# A Nanobody Against the Partitioning Protein ParA

The target is the chromosome partitioning protein ParA from Vibrio vulnificus.

Target sequence: MSQNNSSLIGEFSSLDSRIAETEENIRRLNVTLTKTYFHPQYLEHCRGYLAHYETVLEELKSLKKAKDKSKM

Starting nanobody, numbered sequentially rather than by an antibody scheme: QVQLVESGGGVVQPGRSLRLSCAASGFTVSSNNMGWYRQAPGKQRELVASITGGDGFTNYADSVKGRFTISRDNSKNTMYLQMNSLKPEDTAVYYCAKARDGGFPFEPLYWGQGTQVTVSS

Predicted starting complex, target first:
């Protein structure tokens, strides 16, 4: 029981950590995209990573919702 | 103590392939944001491909999408650039780079010495 509880707690802690990191990356990328002095190619790479992290965030939040429900 | 050493450049005919290697020391390649850049004579250095530490998400310049593949091998602490269907416009010095800690893959801080790739008809 404690092994299962520790694994579950560790899993949620890791997931919460990944969500927070992804949200911070999205915030920083959005700030970068407001700056007009960057070359267009640099901004295009930023947009690629922004789209990626937005997809990752949706996925992580969905996983967290499913895990919170199963904990009930 | 971060060191990056590129190898695998050379002279090849159009349509051929090359694989570049970036041997790293002083950090773990698979845990760090990294990229490949190139600089042709008279042009600005440009990001060609990048890979995130951990999850390994890759991004490419439009000019190389579908032809170039960035990868890494943790057991050798090495990053690769597989370059297929090479064109004369791919001629450049190719550099590997490590991003600064906490930076995005397109924010390089450490550079290798570069390896020349020449695609001549």

Every structure and every effect on binding described here is computed, not measured.

## The loop edges near ParA's H52 and R28

The first candidate carries D55Q, in the binder's CDR2, and is predicted to underperform the starting design, which serves as the template. The aspartate only grazes ParA's H52, and the glutamine variant cannot be placed reliably on the target. Glutamine is longer and uncharged, so a short carboxylate may suit the histidine better, though so faint a contact is thin evidence. D55 stays.

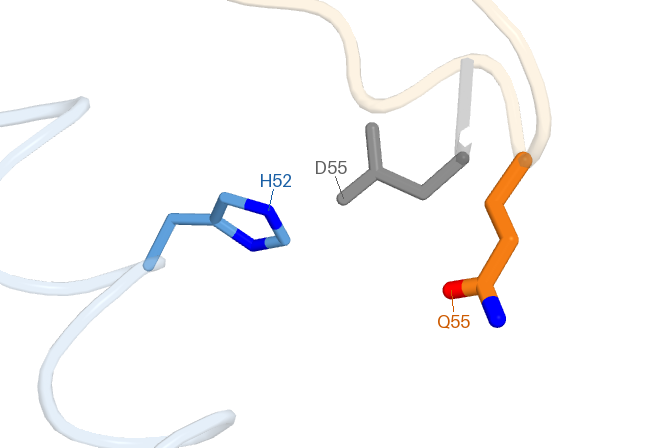
D55Q beside ParA's H52, with the old side chain in gray, the new one in orange and target residues in blue. These views use one predicted model apiece and draw its polar contacts as dashes; the text counts only contacts that most of the models share.

The G103Y variant, altered in CDR3, is expected to associate with ParA less readily than the template. The glycine lies just within reach of the target's R28, and no dependable arrangement emerges with tyrosine. The ring may lack room, or the loop may need backbone angles that glycine adopts most easily. G103 is kept.

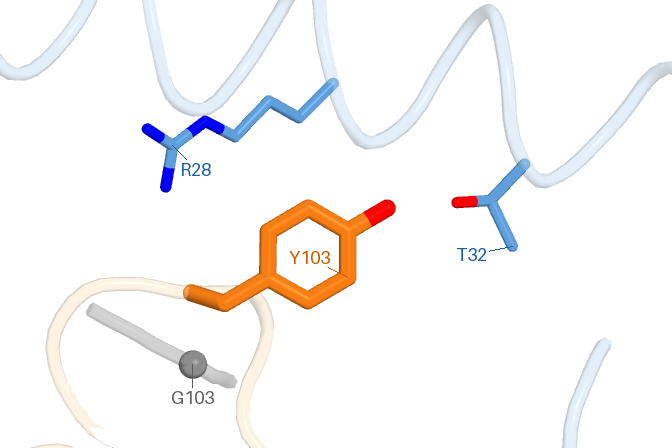
G103Y with the target's R28 and T32.

## Around the helix bearing ParA's Y49

What T52S/G54S/F57Y does to predicted binding is strengthen it. All three substitutions lie in CDR2. Y57 preserves the phenylalanine's contact with ParA's Y49 and H52 and adds a hydrogen bond to the backbone of G48. S52 only brushes Y49, where threonine rested against it, and position 54 has no lasting partner before or after. Elsewhere, the binder's E107 trades a salt bridge with the target's R28 for a hydrogen bond to Y42. The tyrosine hydroxyl is a plausible contributor, but the three effects cannot be separated. This candidate becomes the template.

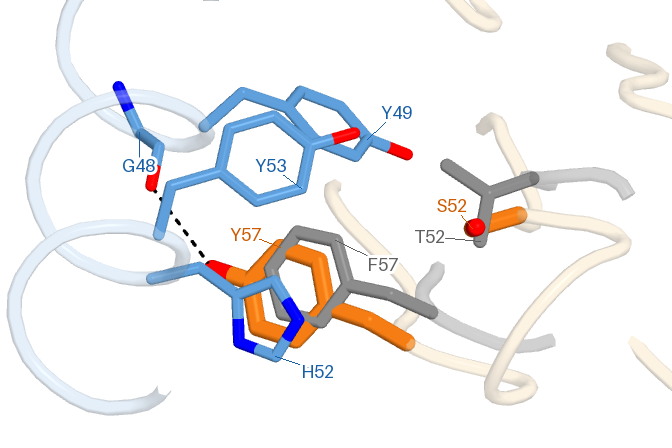
F57Y and T52S with ParA's G48, Y49, H52 and Y53.

The F106Y change, in CDR3, badly hurts modelled binding. F106 nestles among the target's Y42, H45, C46 and Y49, whereas the variant finds no convincing fit. Tyrosine differs only by a hydroxyl, which suggests that the ring tip sits where there is neither spare room nor a hydrogen-bonding partner. The template keeps its phenylalanine.

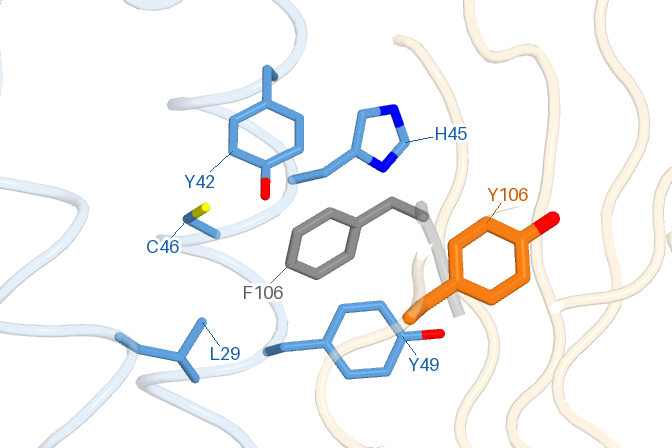
F106Y laid onto the template's pose, among ParA's L29, Y42, H45, C46 and Y49.

The model suggests that P105L, one residue earlier in the loop, greatly hinders recognition of the target. The proline leans against ParA's Y49, and with leucine the binder's position becomes uncertain. Proline offers a compact surface to an aromatic ring and also restrains the backbone, and a larger, more flexible residue may serve neither role. P105 remains.

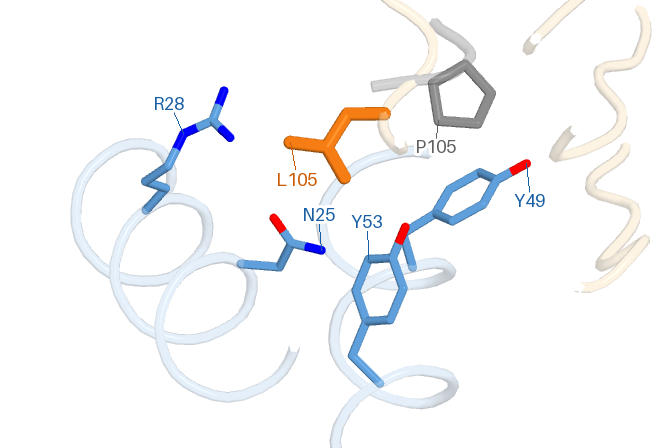
P105L superimposed on the template's pose, with the target's N25, R28, Y49 and Y53.

With S50P/Y57R/F106Y, spanning CDR2 and CDR3, computed binding goes down sharply. In the template, S50 hydrogen-bonds to ParA's Y49, and the rings of Y57 and F106 lie against that same residue. The variant yields no trustworthy complex. Proline removes the serine hydroxyl and arginine replaces a ring, but F106Y is already very damaging alone, so this candidate says little about the other two substitutions. None is adopted.

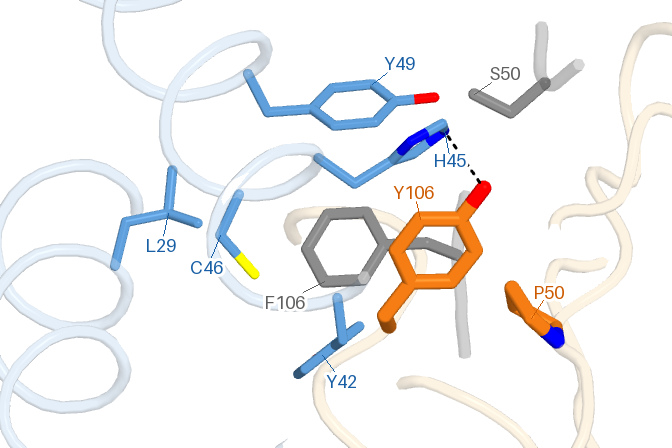
F106Y and S50P near ParA's L29, Y42, H45, C46 and Y49.

The binder carrying Y57R alone is predicted to underperform the template by a wide margin. The tyrosine spans the target's Y49 and H52 and bonds to the G48 backbone, while the arginine's contacts cannot be established. A flexible, positively charged chain is probably a poor replacement for a flat ring along this helix. Y57 is retained.

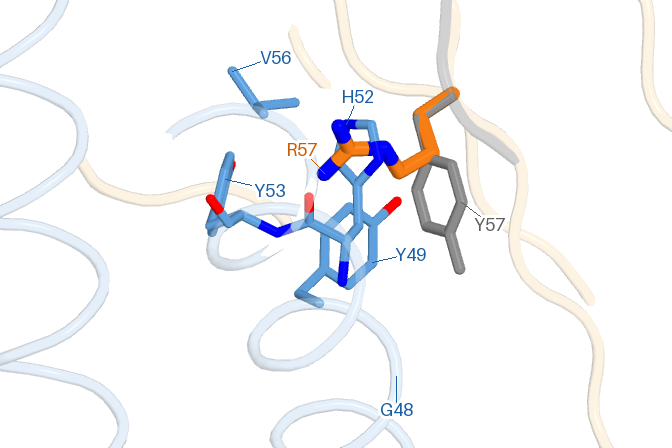
Y57R laid onto the template's pose, beside ParA's G48, Y49, H52, Y53 and V56.

The CDR2 variant S50Y/S54L/D55V is expected to associate far less readily than the template. Before the change, S50 hydrogen-bonds to ParA's Y49, D55 now does the same to H52, and S54 has no regular partner. Afterward, no reliable structure is obtained. Replacing small polar residues with bulkier or greasier ones may break those bonds and crowd the loop, but the loss cannot be assigned to any one of them. The template stands.

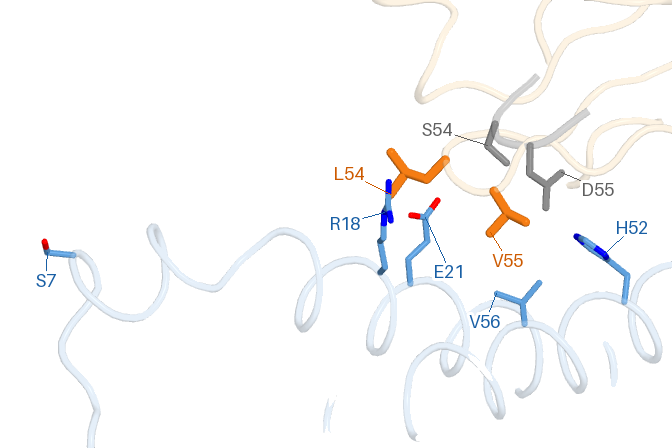
D55V and S54L with the target's S7, R18, E21, H52 and V56.

## CDR3 between ParA's Y42 and Y49

What F106N does to modelled binding is weaken it severely. The phenylalanine fills the space bounded by ParA's Y42, H45, C46 and Y49, and the asparagine variant does not settle convincingly on the target. A small polar amide presumably cannot reproduce that nonpolar contact. Together with F106Y, this points to a site sensitive to both shape and polarity, and F106 stays.

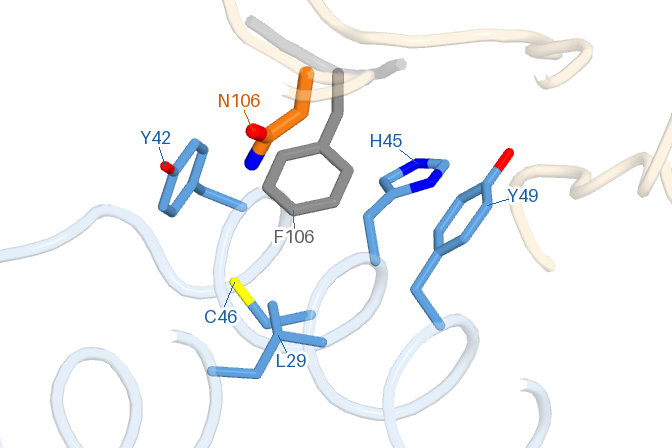
F106N overlaid on the template's pose, with ParA's L29, Y42, H45, C46 and Y49.

The combined change G102N/P105L/F106V greatly hurts predicted binding. G102 only skims the target's R28, but P105 and F106 both meet Y49, and F106 also reaches Y42, H45 and C46. Where their replacements would sit is unresolved. P105L is harmful alone and could account for the result, so the effects of asparagine and of the smaller valine remain unknown. The candidate is set aside.

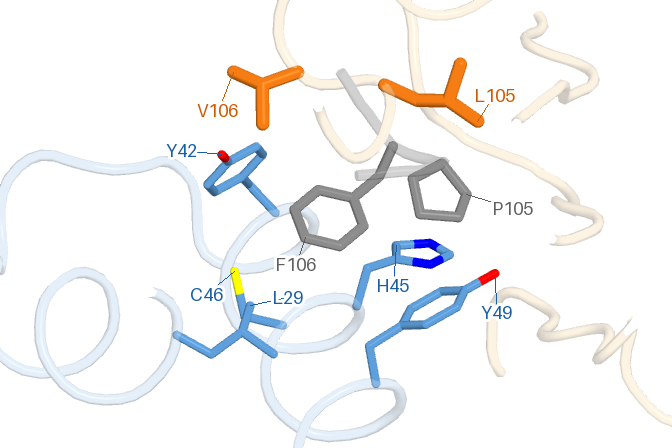
F106V and P105L laid onto the template's pose, near the target's L29, Y42, H45, C46 and Y49.

## CDR2 along ParA's H45 to H52

The model suggests that N59L enhances recognition of the target. In the template, the asparagine rests against ParA's Y49 without the hydrogen bond to H45 that it makes in the starting design. Leucine covers H45 and G48 as well as Y49. A glycine leaves a shallow hollow on a helix, and a branched nonpolar side chain may fill this one well. The gain comes even though the binder's F106 loses its contact with the target's Y42, and E107 its hydrogen bond to that residue. L59 enters the template.

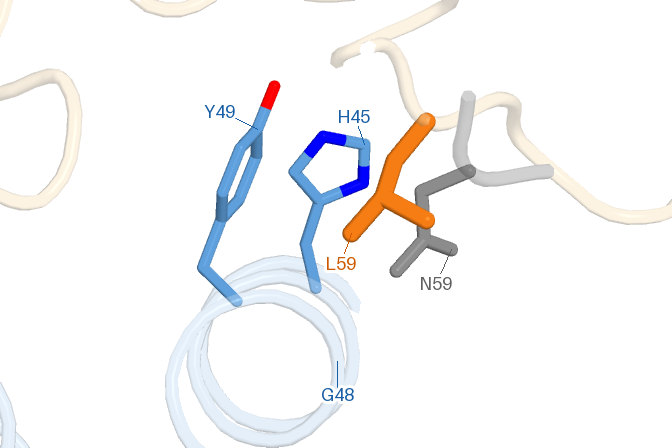
N59L against ParA's H45, G48 and Y49.

With L59T at the same position, computed binding goes down. Threonine still touches the target's H45 and Y49 and adds a hydrogen bond to H45, but it gives up G48, which the binder's Y57 now contacts. The backbone of framework residue L47 also switches its hydrogen bond from ParA's Q41 to H45. Leucine's advantage over both asparagine and threonine suggests that nonpolar coverage is worth more here than a polar bond. L59 is kept.

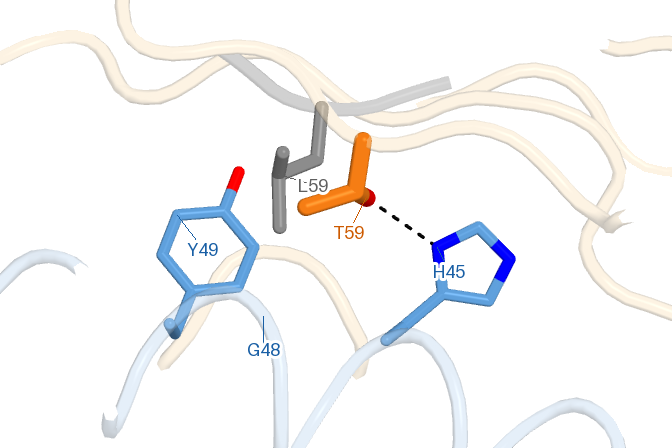
L59T beside the target's H45, G48 and Y49.

The binder carrying Y57I is predicted to fall far short of the template. Y57 lies across ParA's Y49 and H52, and its backbone now hydrogen-bonds to Y49. The isoleucine variant has no well-defined placement. Since a nonpolar residue fares poorly just as arginine does, the position seems to need an aromatic ring rather than hydrophobicity alone. The tyrosine stays.

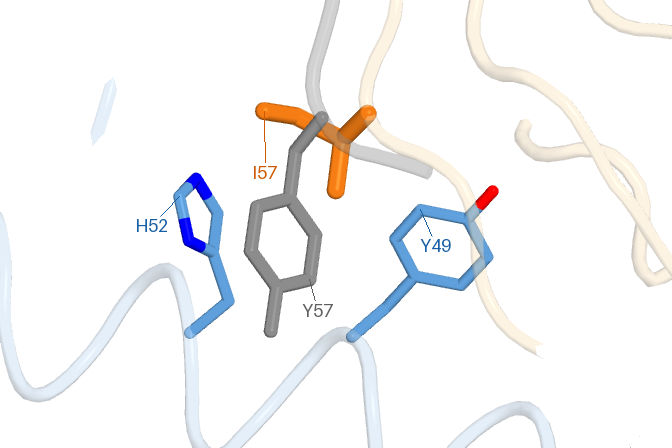
Y57I with ParA's Y49 and H52.

## The CDR3 tip and the surface around ParA's L29

The F104S variant is expected to associate far more readily than the template. Phenylalanine contacts the target's R28, L29, Y49 and Y53. Serine sits elsewhere, hydrogen-bonding to T32 and fitting against T32 and F38. Other binder residues gain contacts too: the D101 backbone bonds to ParA's R28, P105 settles against R28, and D55 presses on H52.

The bulky ring may have been holding the loop away from a better arrangement, so a well-connected residue is not necessarily a helpful one. This candidate becomes the template.

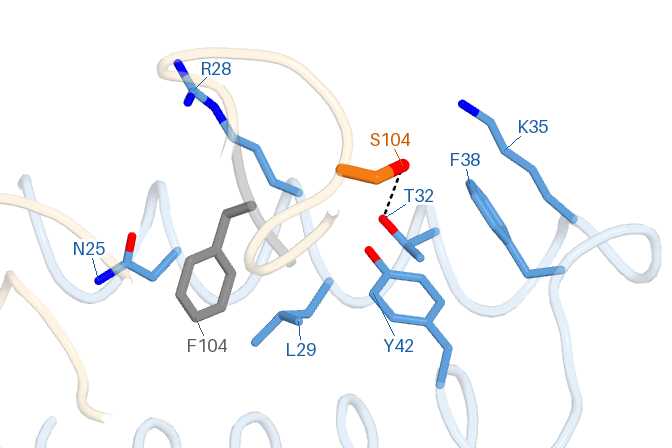
F104S among ParA's N25, R28, L29, T32, K35, F38 and Y42.

The S104M/F106I/E107K change hurts modelled binding. M104 leaves the target's T32 and F38 for L29 and Y49, close to where phenylalanine sat. I106 meets Y42 and H45 instead of Y49, and K107, with its charge reversed, keeps F38 but loses Y42. The binder's D101 and P105 give up their contacts with R28, and S50 loses a hydrogen bond to H45. Much of the rearrangement seen with S104 is thus undone, though any of the three substitutions could be responsible. None is carried forward.

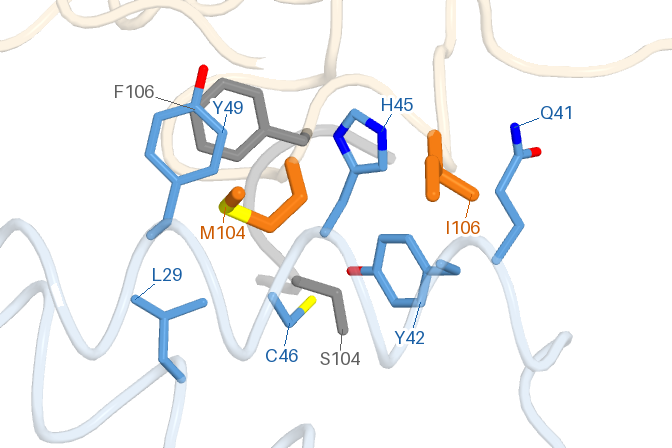
S104M and F106I, with the template laid onto the new pose, near ParA's L29, Q41, Y42, H45, C46 and Y49.

## CDR2 beside ParA's Y49 and Y53

The model suggests that S52V strongly hinders recognition of ParA. In the current template, the binder's S52 hydrogen-bonds to the target's Y53, and with valine the complex is poorly defined. Valine has no hydroxyl and adds a branch. Because the similarly shaped threonine is accommodated in the starting design, the missing hydroxyl is a likely cause, although the interface has since shifted and crowding may contribute. S52 remains.

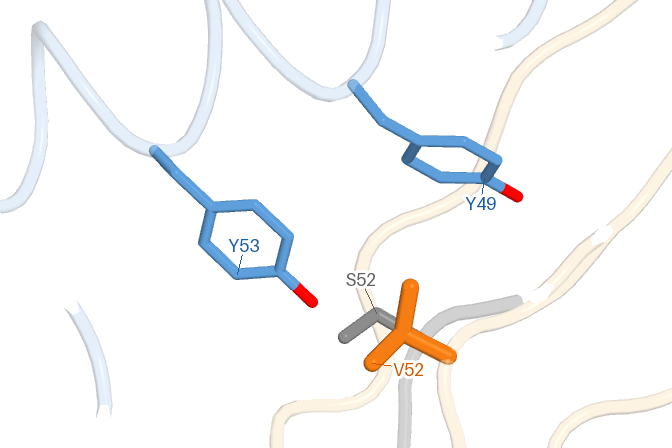
S52V next to the target's Y49 and Y53.

With Y57S, predicted binding drops steeply. The tyrosine's ring covers ParA's Y49 and H52 while its backbone bonds to Y49, and no credible placement is found for the variant. Serine retains a hydroxyl and could in principle make the same backbone bond, so the loss again implicates the ring. The template is unchanged.

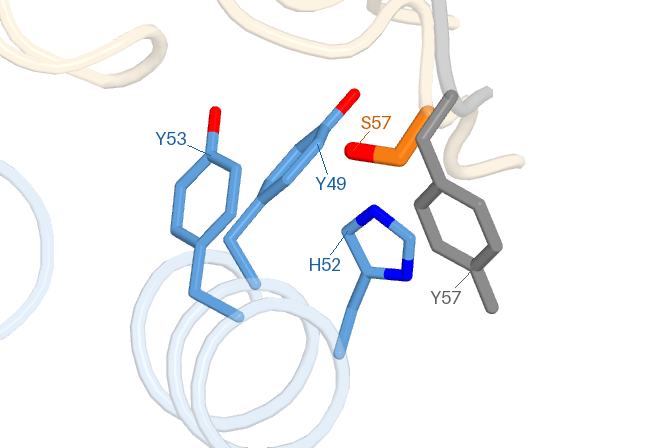
Y57S laid onto the template's pose, with ParA's Y49, H52 and Y53.

## The whole interface

The best design overall carries T52S/G54S/F57Y/N59L/F104S. It is predicted to bind far better than the starting nanobody, and its interface is modelled with confidence.

Final sequence: QVQLVESGGGVVQPGRSLRLSCAASGFTVSSNNMGWYRQAPGKQRELVASISGSDGYTLYADSVKGRFTISRDNSKNTMYLQMNSLKPEDTAVYYCAKARDGGSPFEPLYWGQGTQVTVSS

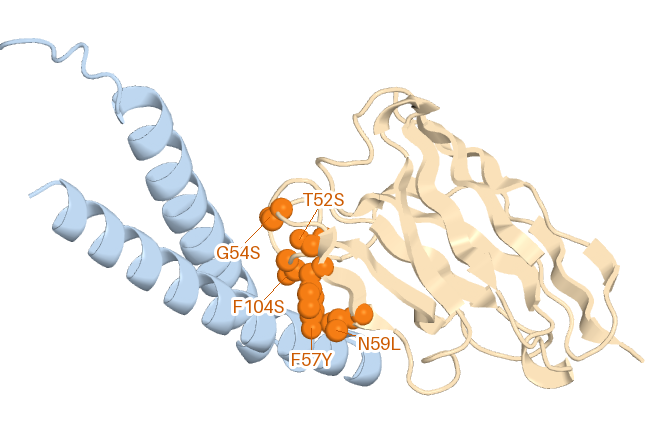
The final complex, with ParA in pale blue, the nanobody in pale orange and the side chains that differ from the start as orange spheres.

The predictions favor a binder that surrounds ParA's Y49 and covers the helix around it. That calls for an aromatic ring at binder position 57, against Y49 and H52, a leucine at 59, across H45, G48 and Y49, and a phenylalanine at 106. Framework residue L47 extends the contact to the target's Q41 and H45.

Around this core, they favor short polar side chains in CDR2. The binder's S50 hydrogen-bonds to ParA's H45 and Y49, S52 to Y53, S54 to E21 and N25, and D55 to H52, although positions 50 and 54 are never varied alone. In CDR3 they favor glycine at 103, serine at 104 facing the target's T32 and F38, and proline at 105 against R28 and L29. The binder's D101 backbone also holds R28, while E107 lies against F38 and Y42.

The changes to avoid, by these predictions, are removing the ring at 57, adding polarity at 59 or 106, placing bulky residues at 103 or 104, exchanging the proline at 105 for leucine, and giving up the hydroxyl at 52 or the carboxylate at 55.